# A minibinder on the surface of the glycosyltransferase TuaG

The surface that this binder covers is made mostly of loops, with aromatic side chains set among exposed backbone groups and a methionine-bearing helix alongside. It belongs to TuaG, a glycosyltransferase of teichuronic acid biosynthesis from Bacillaceae.

Target sequence: MGPKVSIIIPFYNCAFVDQAIKSALNQTYENVEVIVVDDGSTSHTAKIESFKDKIVYIRKENGGTATAINTGLFTATGEYIAWLSSDDYFVPEKISKQLNFMKQRHIDASFTNFDYINKDNQVLIPWCCKRFSNLEEVYNAYLTYNAINGCTILIKKKIFDEIGIFSPDFRYTHDYEMWFRMLVNGYEIHYYDEALTKFRSHEKSGTSRYQNEMREEMKTIEFHYRPLLQKYISKSQSNPSQD

The 64-residue binder meets it with an N-terminal loop and strand, its first helix and its C-terminal tail.

Starting binder: GFVQYNLGDPEVAERWRAHFERRLAELEAAPDSEEVREEIAVVREALEAIDRDPAAVTVLLPVK

All structures and outcomes here are computed predictions, and none comes from an experiment. Each round alters the current lead, the best design so far, and is compared with it.

## The binder's two ends and its helices

Round 1 changes valine 63 to aspartate in the binder's tail, where the valine rests on the target's Phe199. The bottom line is that predicted binding is unaffected, and the change is not kept. Asp63 still touches Phe199 and hydrogen-bonds to the target's Ser85, but lies near its Asp87 and Asp88. Repulsion between like charges may cancel the benefit of the new bond.

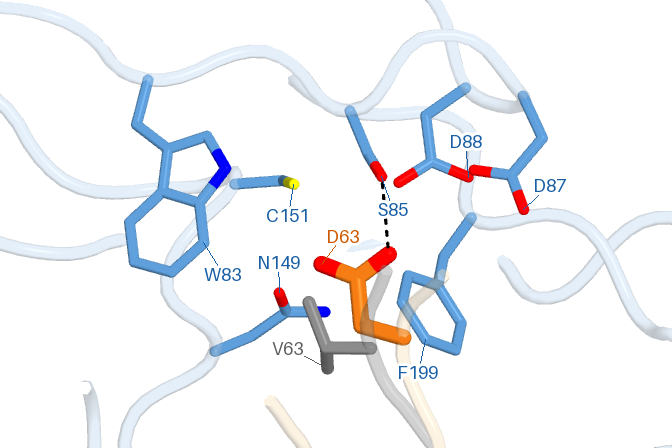
Valine 63 (old side chain, gray) to aspartate (new, orange), with target residues in blue, including Ser85, Asp87, Asp88 and Phe199. Each close-up shows one of several predicted models, with close polar atoms joined by dashes; the description keeps to bonds found in a majority of the models.

Round 2 combines arginine 15 to glutamate with leucine 61 to glutamate. Arg15, in the first helix, lies against the target's Ile125 and Pro126 and bonds to its Trp127 backbone; Leu61, in the tail, sits among the target's Phe114, Tyr116 and Phe199. This variant is predicted to lose affinity and is set aside. It cannot be placed reliably on the target, so its contacts are unknown. Burying a charge among aromatic rings is probably costly, but either change could be responsible.

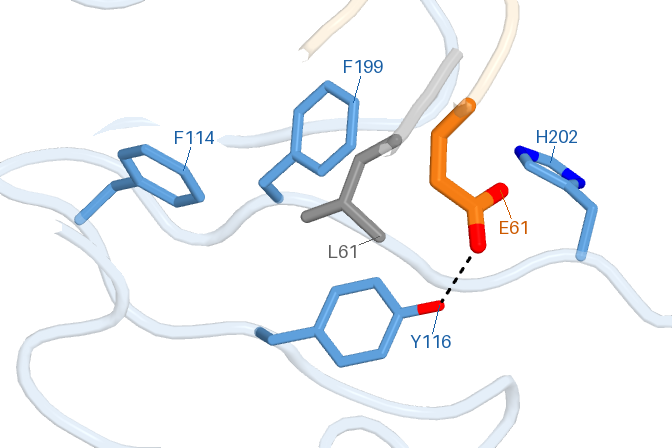
Leucine 61 to glutamate, with the target's Phe114, Tyr116, Phe199 and His202.

Round 3 pairs phenylalanine 2 to methionine with tyrosine 5 to histidine. Phe2, in the N-terminal loop, nestles among the target's Asn146, Thr173, Tyr176, Met214 and Met218, while Tyr5, in the first strand, meets the target's Phe114, Cys128 and Cys129. So altered, the binder is expected to bind less readily, and both changes are dropped. Met2 keeps its backbone bonds but packs against only the methionines, and His5 loses Cys128. Thinner packing may explain the loss, though neither change is tested alone.

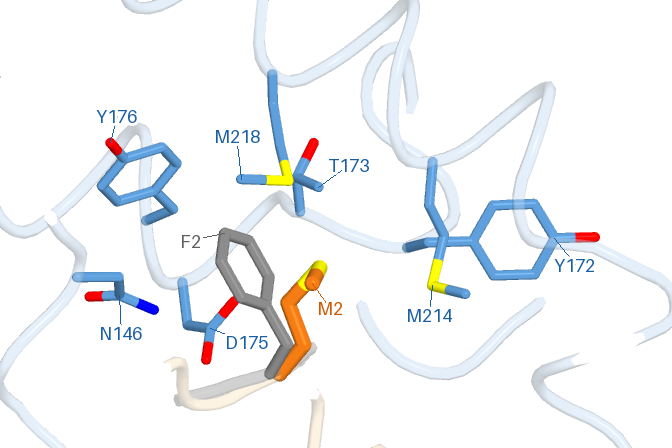
Phenylalanine 2 to methionine, with the target's Asn146, Thr173, Tyr176, Met214 and Met218.

Round 4 changes histidine 19 to tyrosine and valine 42 to glutamate. His19, in the first helix, touches the target's Leu124 and Ile125; Val42, in the second, has no lasting target contact. The bottom line on this pair is improved predicted binding, and both enter the current lead. Tyr19 keeps the same partners, and Glu42 forms a salt bridge with the target's Lys204. The larger ring may cover the aliphatic patch better, or the charge pair may help; the credit cannot be divided.

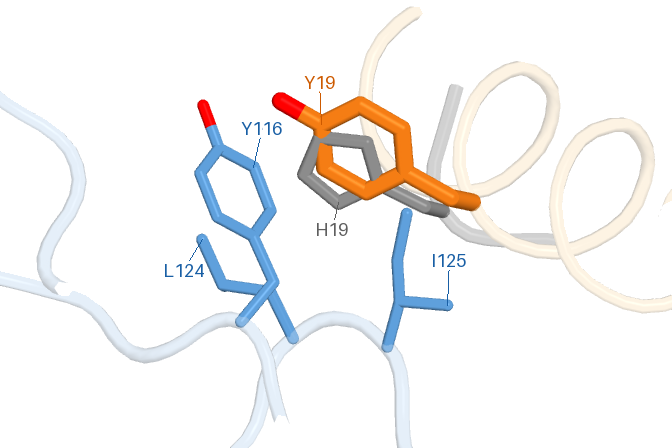
Histidine 19 to tyrosine, with the target's Tyr116, Leu124 and Ile125.

## The N-terminal segment along the target's loops

Round 5 changes valine 3 to methionine, at a loop position touching the target's Ala147 and Asn149. The variant is predicted to lose affinity, so valine stays. Met3 keeps Asn149 and trades Ala147 for the target's Phe199. A compact, branched side chain may brace this loop better than a long, flexible one.

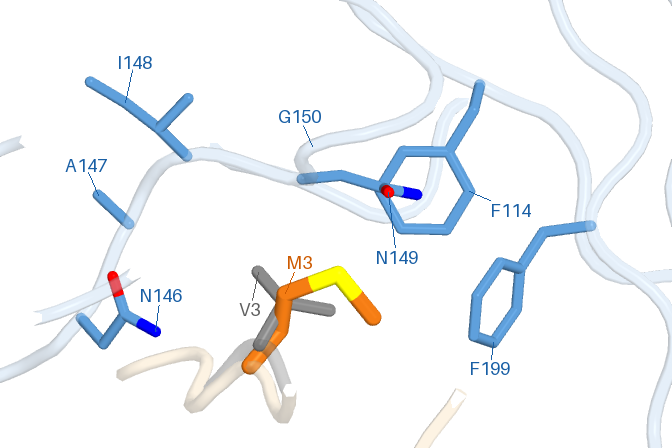
Valine 3 to methionine, with the target's Ala147, Asn149 and Phe199.

Round 6 changes phenylalanine 2 to tyrosine. The original ring fills the pocket by the target's Tyr176, Met214 and Met218, and its backbone bonds to the target's Asn146 and Asp175. With the added hydroxyl, the binder is modelled to bind less readily, and phenylalanine remains. Tyr2 has the same packing partners but loses the Asp175 bond, and the binder's Gln4 loses a bond to the Asn146 backbone. The pocket seems to accommodate the hydroxyl at the expense of nearby hydrogen bonds.

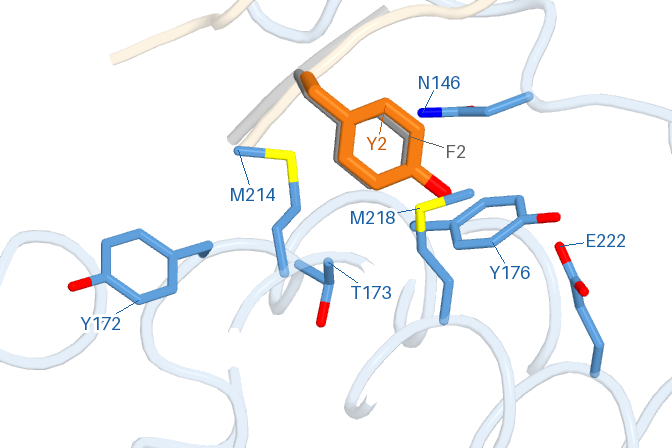
Phenylalanine 2 to tyrosine, with the target's Asn146, Tyr176, Met214 and Met218.

Round 7 changes asparagine 6 to tryptophan in the first strand, where asparagine touches only the target's Tyr145. The predicted result is improved binding, and Trp6 joins the current lead. It spreads across the target's Lys130, Phe132, Ala141 and Tyr145, and its backbone pairs with that of the target's Asn146. The binder shifts, and its Phe2 lets go of Asn146. A large nonpolar side chain probably buries surface that the small amide leaves exposed.

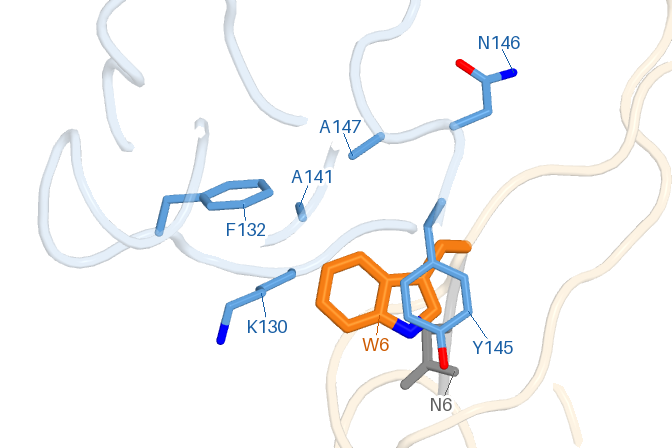
Asparagine 6 to tryptophan, with the target's Lys130, Phe132, Ala141 and Tyr145.

Round 8 changes glycine 8 to glutamate, in a binder loop that just grazes the target's Lys130. The variant is expected to lose a great deal of affinity and is discarded. Glu8 forms a salt bridge with Lys130, yet the binder moves and gives up contacts gained in round 7. Glycine may permit a backbone turn that glutamate strains, a cost the charge pair would not repay.

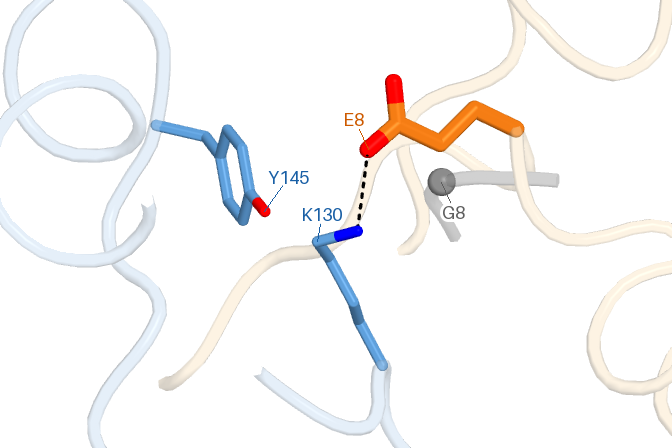
Glycine 8 to glutamate near the target's Lys130 and Tyr145, with the old binder laid onto the new pose.

Round 9 changes tyrosine 5 to valine. In the current lead, this tyrosine touches the target's Phe114, Cys129, Ala147, Ile148 and Asn149 and bonds to the Ala147 backbone. With valine, the binder is predicted to bind more readily, and the change is carried forward. Val5 touches only Cys129, but the binder resettles: its Gly1 bonds to the target's His174, and its Phe2 regains the target's Asn146. Valine suits a strand and may let its neighbours seat better, despite touching less itself.

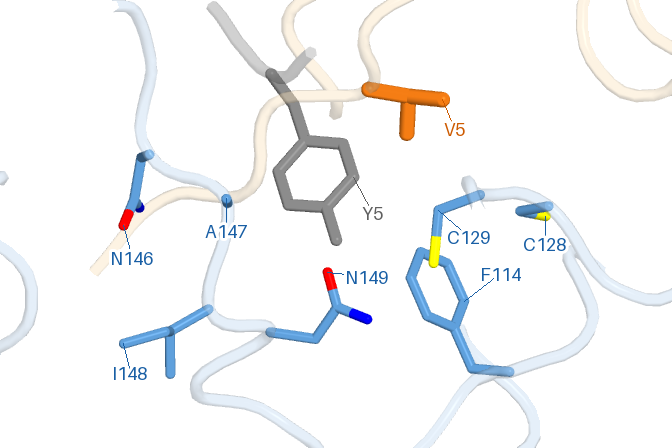
Tyrosine 5 to valine, with the target's Phe114, Cys129, Ala147, Ile148 and Asn149.

Round 10 changes glutamine 4 to tryptophan. This strand residue lies against the target's Tyr145 and Asn146 and bonds to the Asn146 backbone. The bottom line is poorer predicted binding, so glutamine stays. Trp4 keeps both neighbours, bonds to Asn146 through its own backbone and reaches the target's Met218, but the binder's Phe2 loses packing against Asn146 and the target's Thr173. The bulky ring may crowd the adjoining pocket.

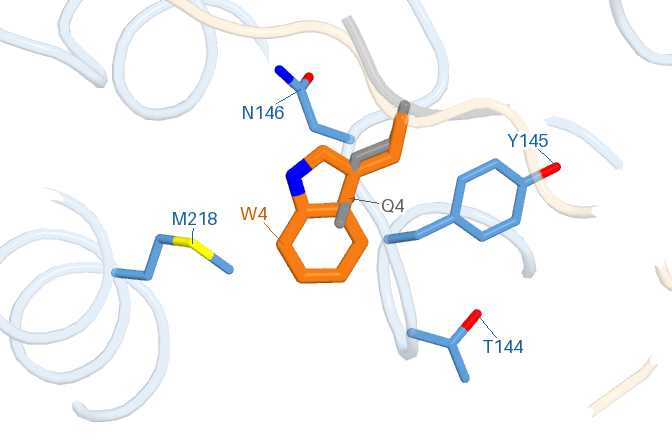
Glutamine 4 to tryptophan, with the target's Tyr145, Asn146 and Met218.

## Around the target's Met214 and Tyr145

Round 11 changes leucine 60 to phenylalanine in the binder's second strand, where leucine leans on the target's Met214. The variant is predicted to keep the affinity of the current lead and is not adopted. Phe60 also touches only Met214, which suggests that leucine already supplies enough nonpolar surface.

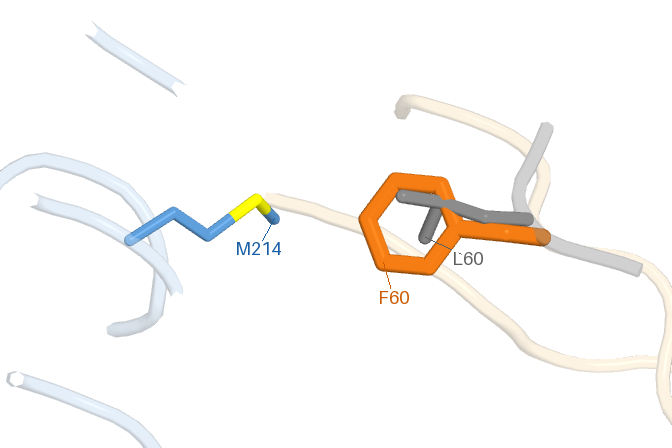
Leucine 60 to phenylalanine, with the target's Met214.

Round 12 changes phenylalanine 2 to isoleucine, replacing the ring held among the target's Asn146, Thr173, Tyr176, Met214 and Met218. The binder is expected to bind as before, and the current lead stands. Ile2 retains the backbone bonds and all the packing except that on Asn146. The pocket apparently calls for well-fitting nonpolar bulk, which need not be aromatic.

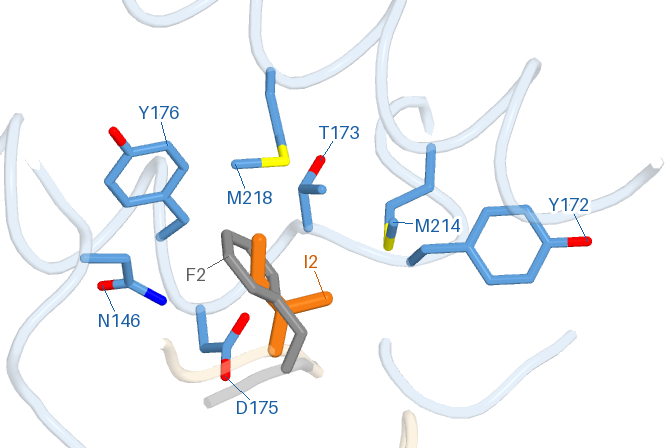
Phenylalanine 2 to isoleucine, with the target's Thr173, Tyr176, Met214 and Met218.

Round 13 changes tryptophan 6 to methionine, where the ring now rests on the target's Lys130 and Tyr145. On balance, predicted binding is unaffected, and tryptophan stays. Met6 touches Tyr145 alone. Since asparagine also reaches that tyrosine yet ranks below tryptophan, the nonpolar character of the contact probably matters more than its breadth.

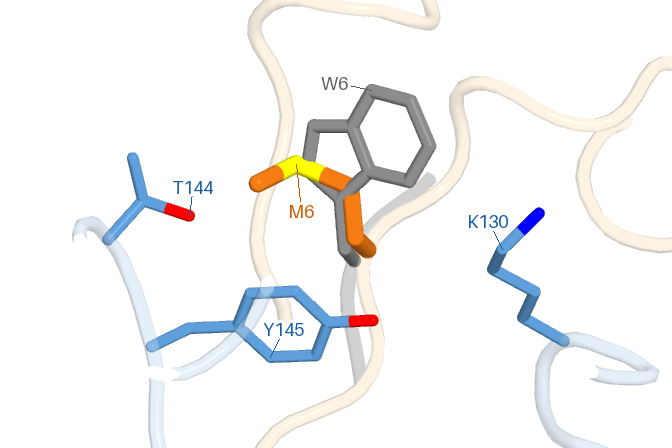
Tryptophan 6 to methionine, with the target's Lys130, Thr144 and Tyr145.

## The helices and the C-terminal edge

Round 14 changes arginine 15 to glutamine and tryptophan 16 to isoleucine in the first helix. Arg15 runs along the target's Ile125, Pro126 and Trp127, bonding to the backbone of the latter two; Trp16 covers the target's Tyr116, Ile125 and Cys128 and bonds to the Cys128 backbone. The variant is predicted to lose affinity sharply and is rejected. Gln15 touches only Pro126, Ile16 only Ile125, and those hydrogen bonds vanish. A loosened grip on this loop is the likely cause, though each change's share is unknown.

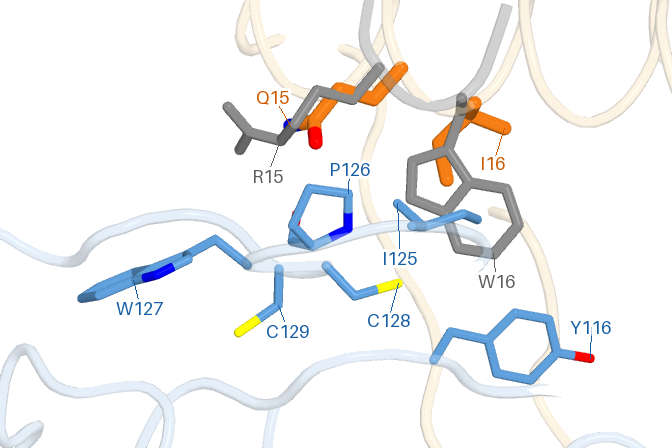
Arginine 15 to glutamine and tryptophan 16 to isoleucine, with the target's Tyr116 and Ile125 through Cys129.

Round 15 changes glutamate 35 to glutamine, at a second-helix position with no persistent target contact. Without this charge, the binder is modelled to bind as before, and glutamate remains. Gln35 finds no steady partner either, which probably explains the indifference.

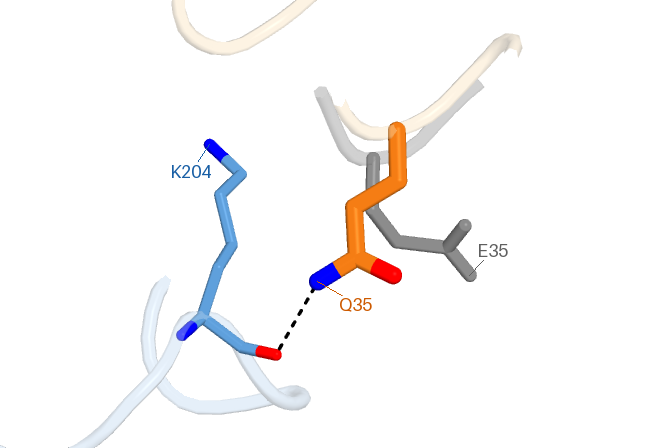
Glutamate 35 to glutamine, with the target's Lys204.

Round 16 changes valine 63 to leucine, at a tail position now touching the target's Tyr172 and Met214. The bottom line is unchanged predicted binding, so valine stays. Leu63 keeps both partners and adds the target's Tyr210. As aspartate is also tolerated here, the position seems to contribute little.

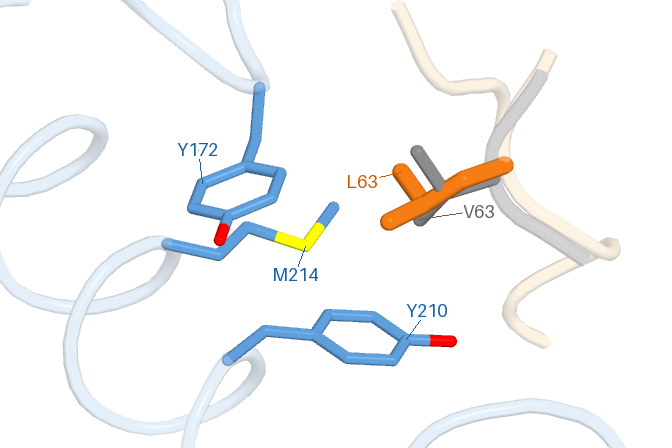
Valine 63 to leucine, with the target's Tyr172, Tyr210 and Met214.

Round 17 changes leucine 60 to tyrosine, at the strand position resting on the target's Met214. The variant is expected to match the current lead in affinity and is not carried forward. Tyr60 also reaches the target's Met218, but the extra contact may be too peripheral to matter.

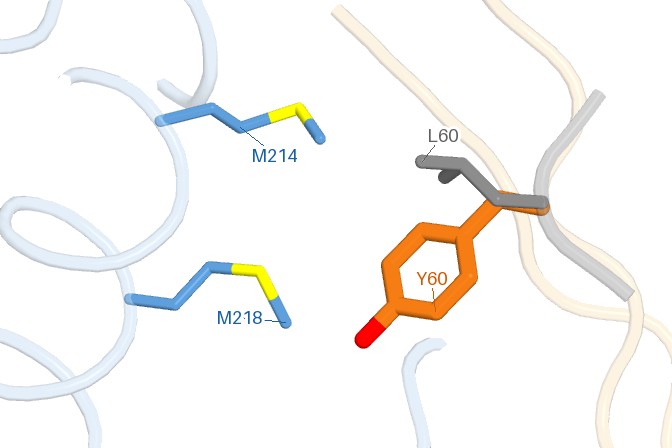
Leucine 60 to tyrosine, with the target's Met214 and Met218.

## The whole interface

The best design overall comes from round 9 and is predicted to bind far better than the start. It carries tyrosine 5 to valine, asparagine 6 to tryptophan, histidine 19 to tyrosine and valine 42 to glutamate.

Final binder: GFVQVWLGDPEVAERWRAYFERRLAELEAAPDSEEVREEIAEVREALEAIDRDPAAVTVLLPVK

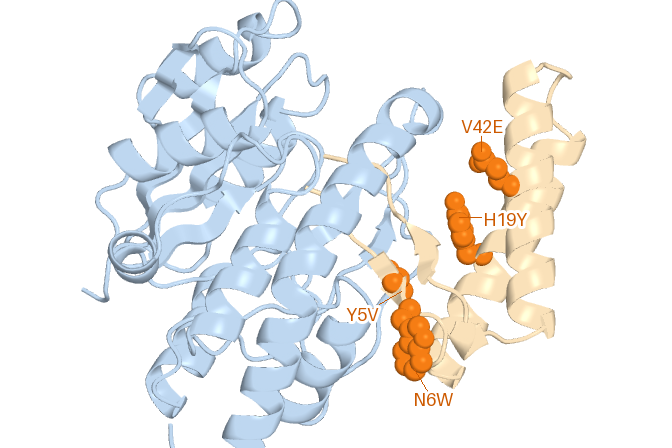
The final complex, with the target pale blue, the binder pale orange and side chains that differ from the start as orange spheres.

The predictions favor an N-terminal segment that hydrogen-bonds along the target's Asn146 and fills the pocket by its Tyr176, Met214 and Met218 with phenylalanine or isoleucine at binder position 2. They prefer compact valines at positions 3 and 5, glutamine at 4, tryptophan or methionine at 6 against the target's Tyr145, and glycine at 8.

In the first helix, they favor keeping Arg15 and Trp16, which both cover the target's Ile125 to Cys128 loop and bond to its backbone. The binder's Tyr19 and Glu42 are supported only as a pair, and the Glu42 salt bridge is absent from the final model. In the tail, Leu61 offers a nonpolar side chain to the target's Phe114, Tyr116 and Phe199, while Lys64, never varied, pairs with the target's Asp87 and Asp88. Binder positions 35, 60 and 63 tolerate the changes tried.

The predictions argue against a hydroxyl on the ring at position 2, added bulk at 3 or 4, glutamate at 8, glutamates at 15 and 61 together, and shortening residues 15 and 16 together. On this surface, they favor side chains that leave their neighbours well seated over those that merely add a contact.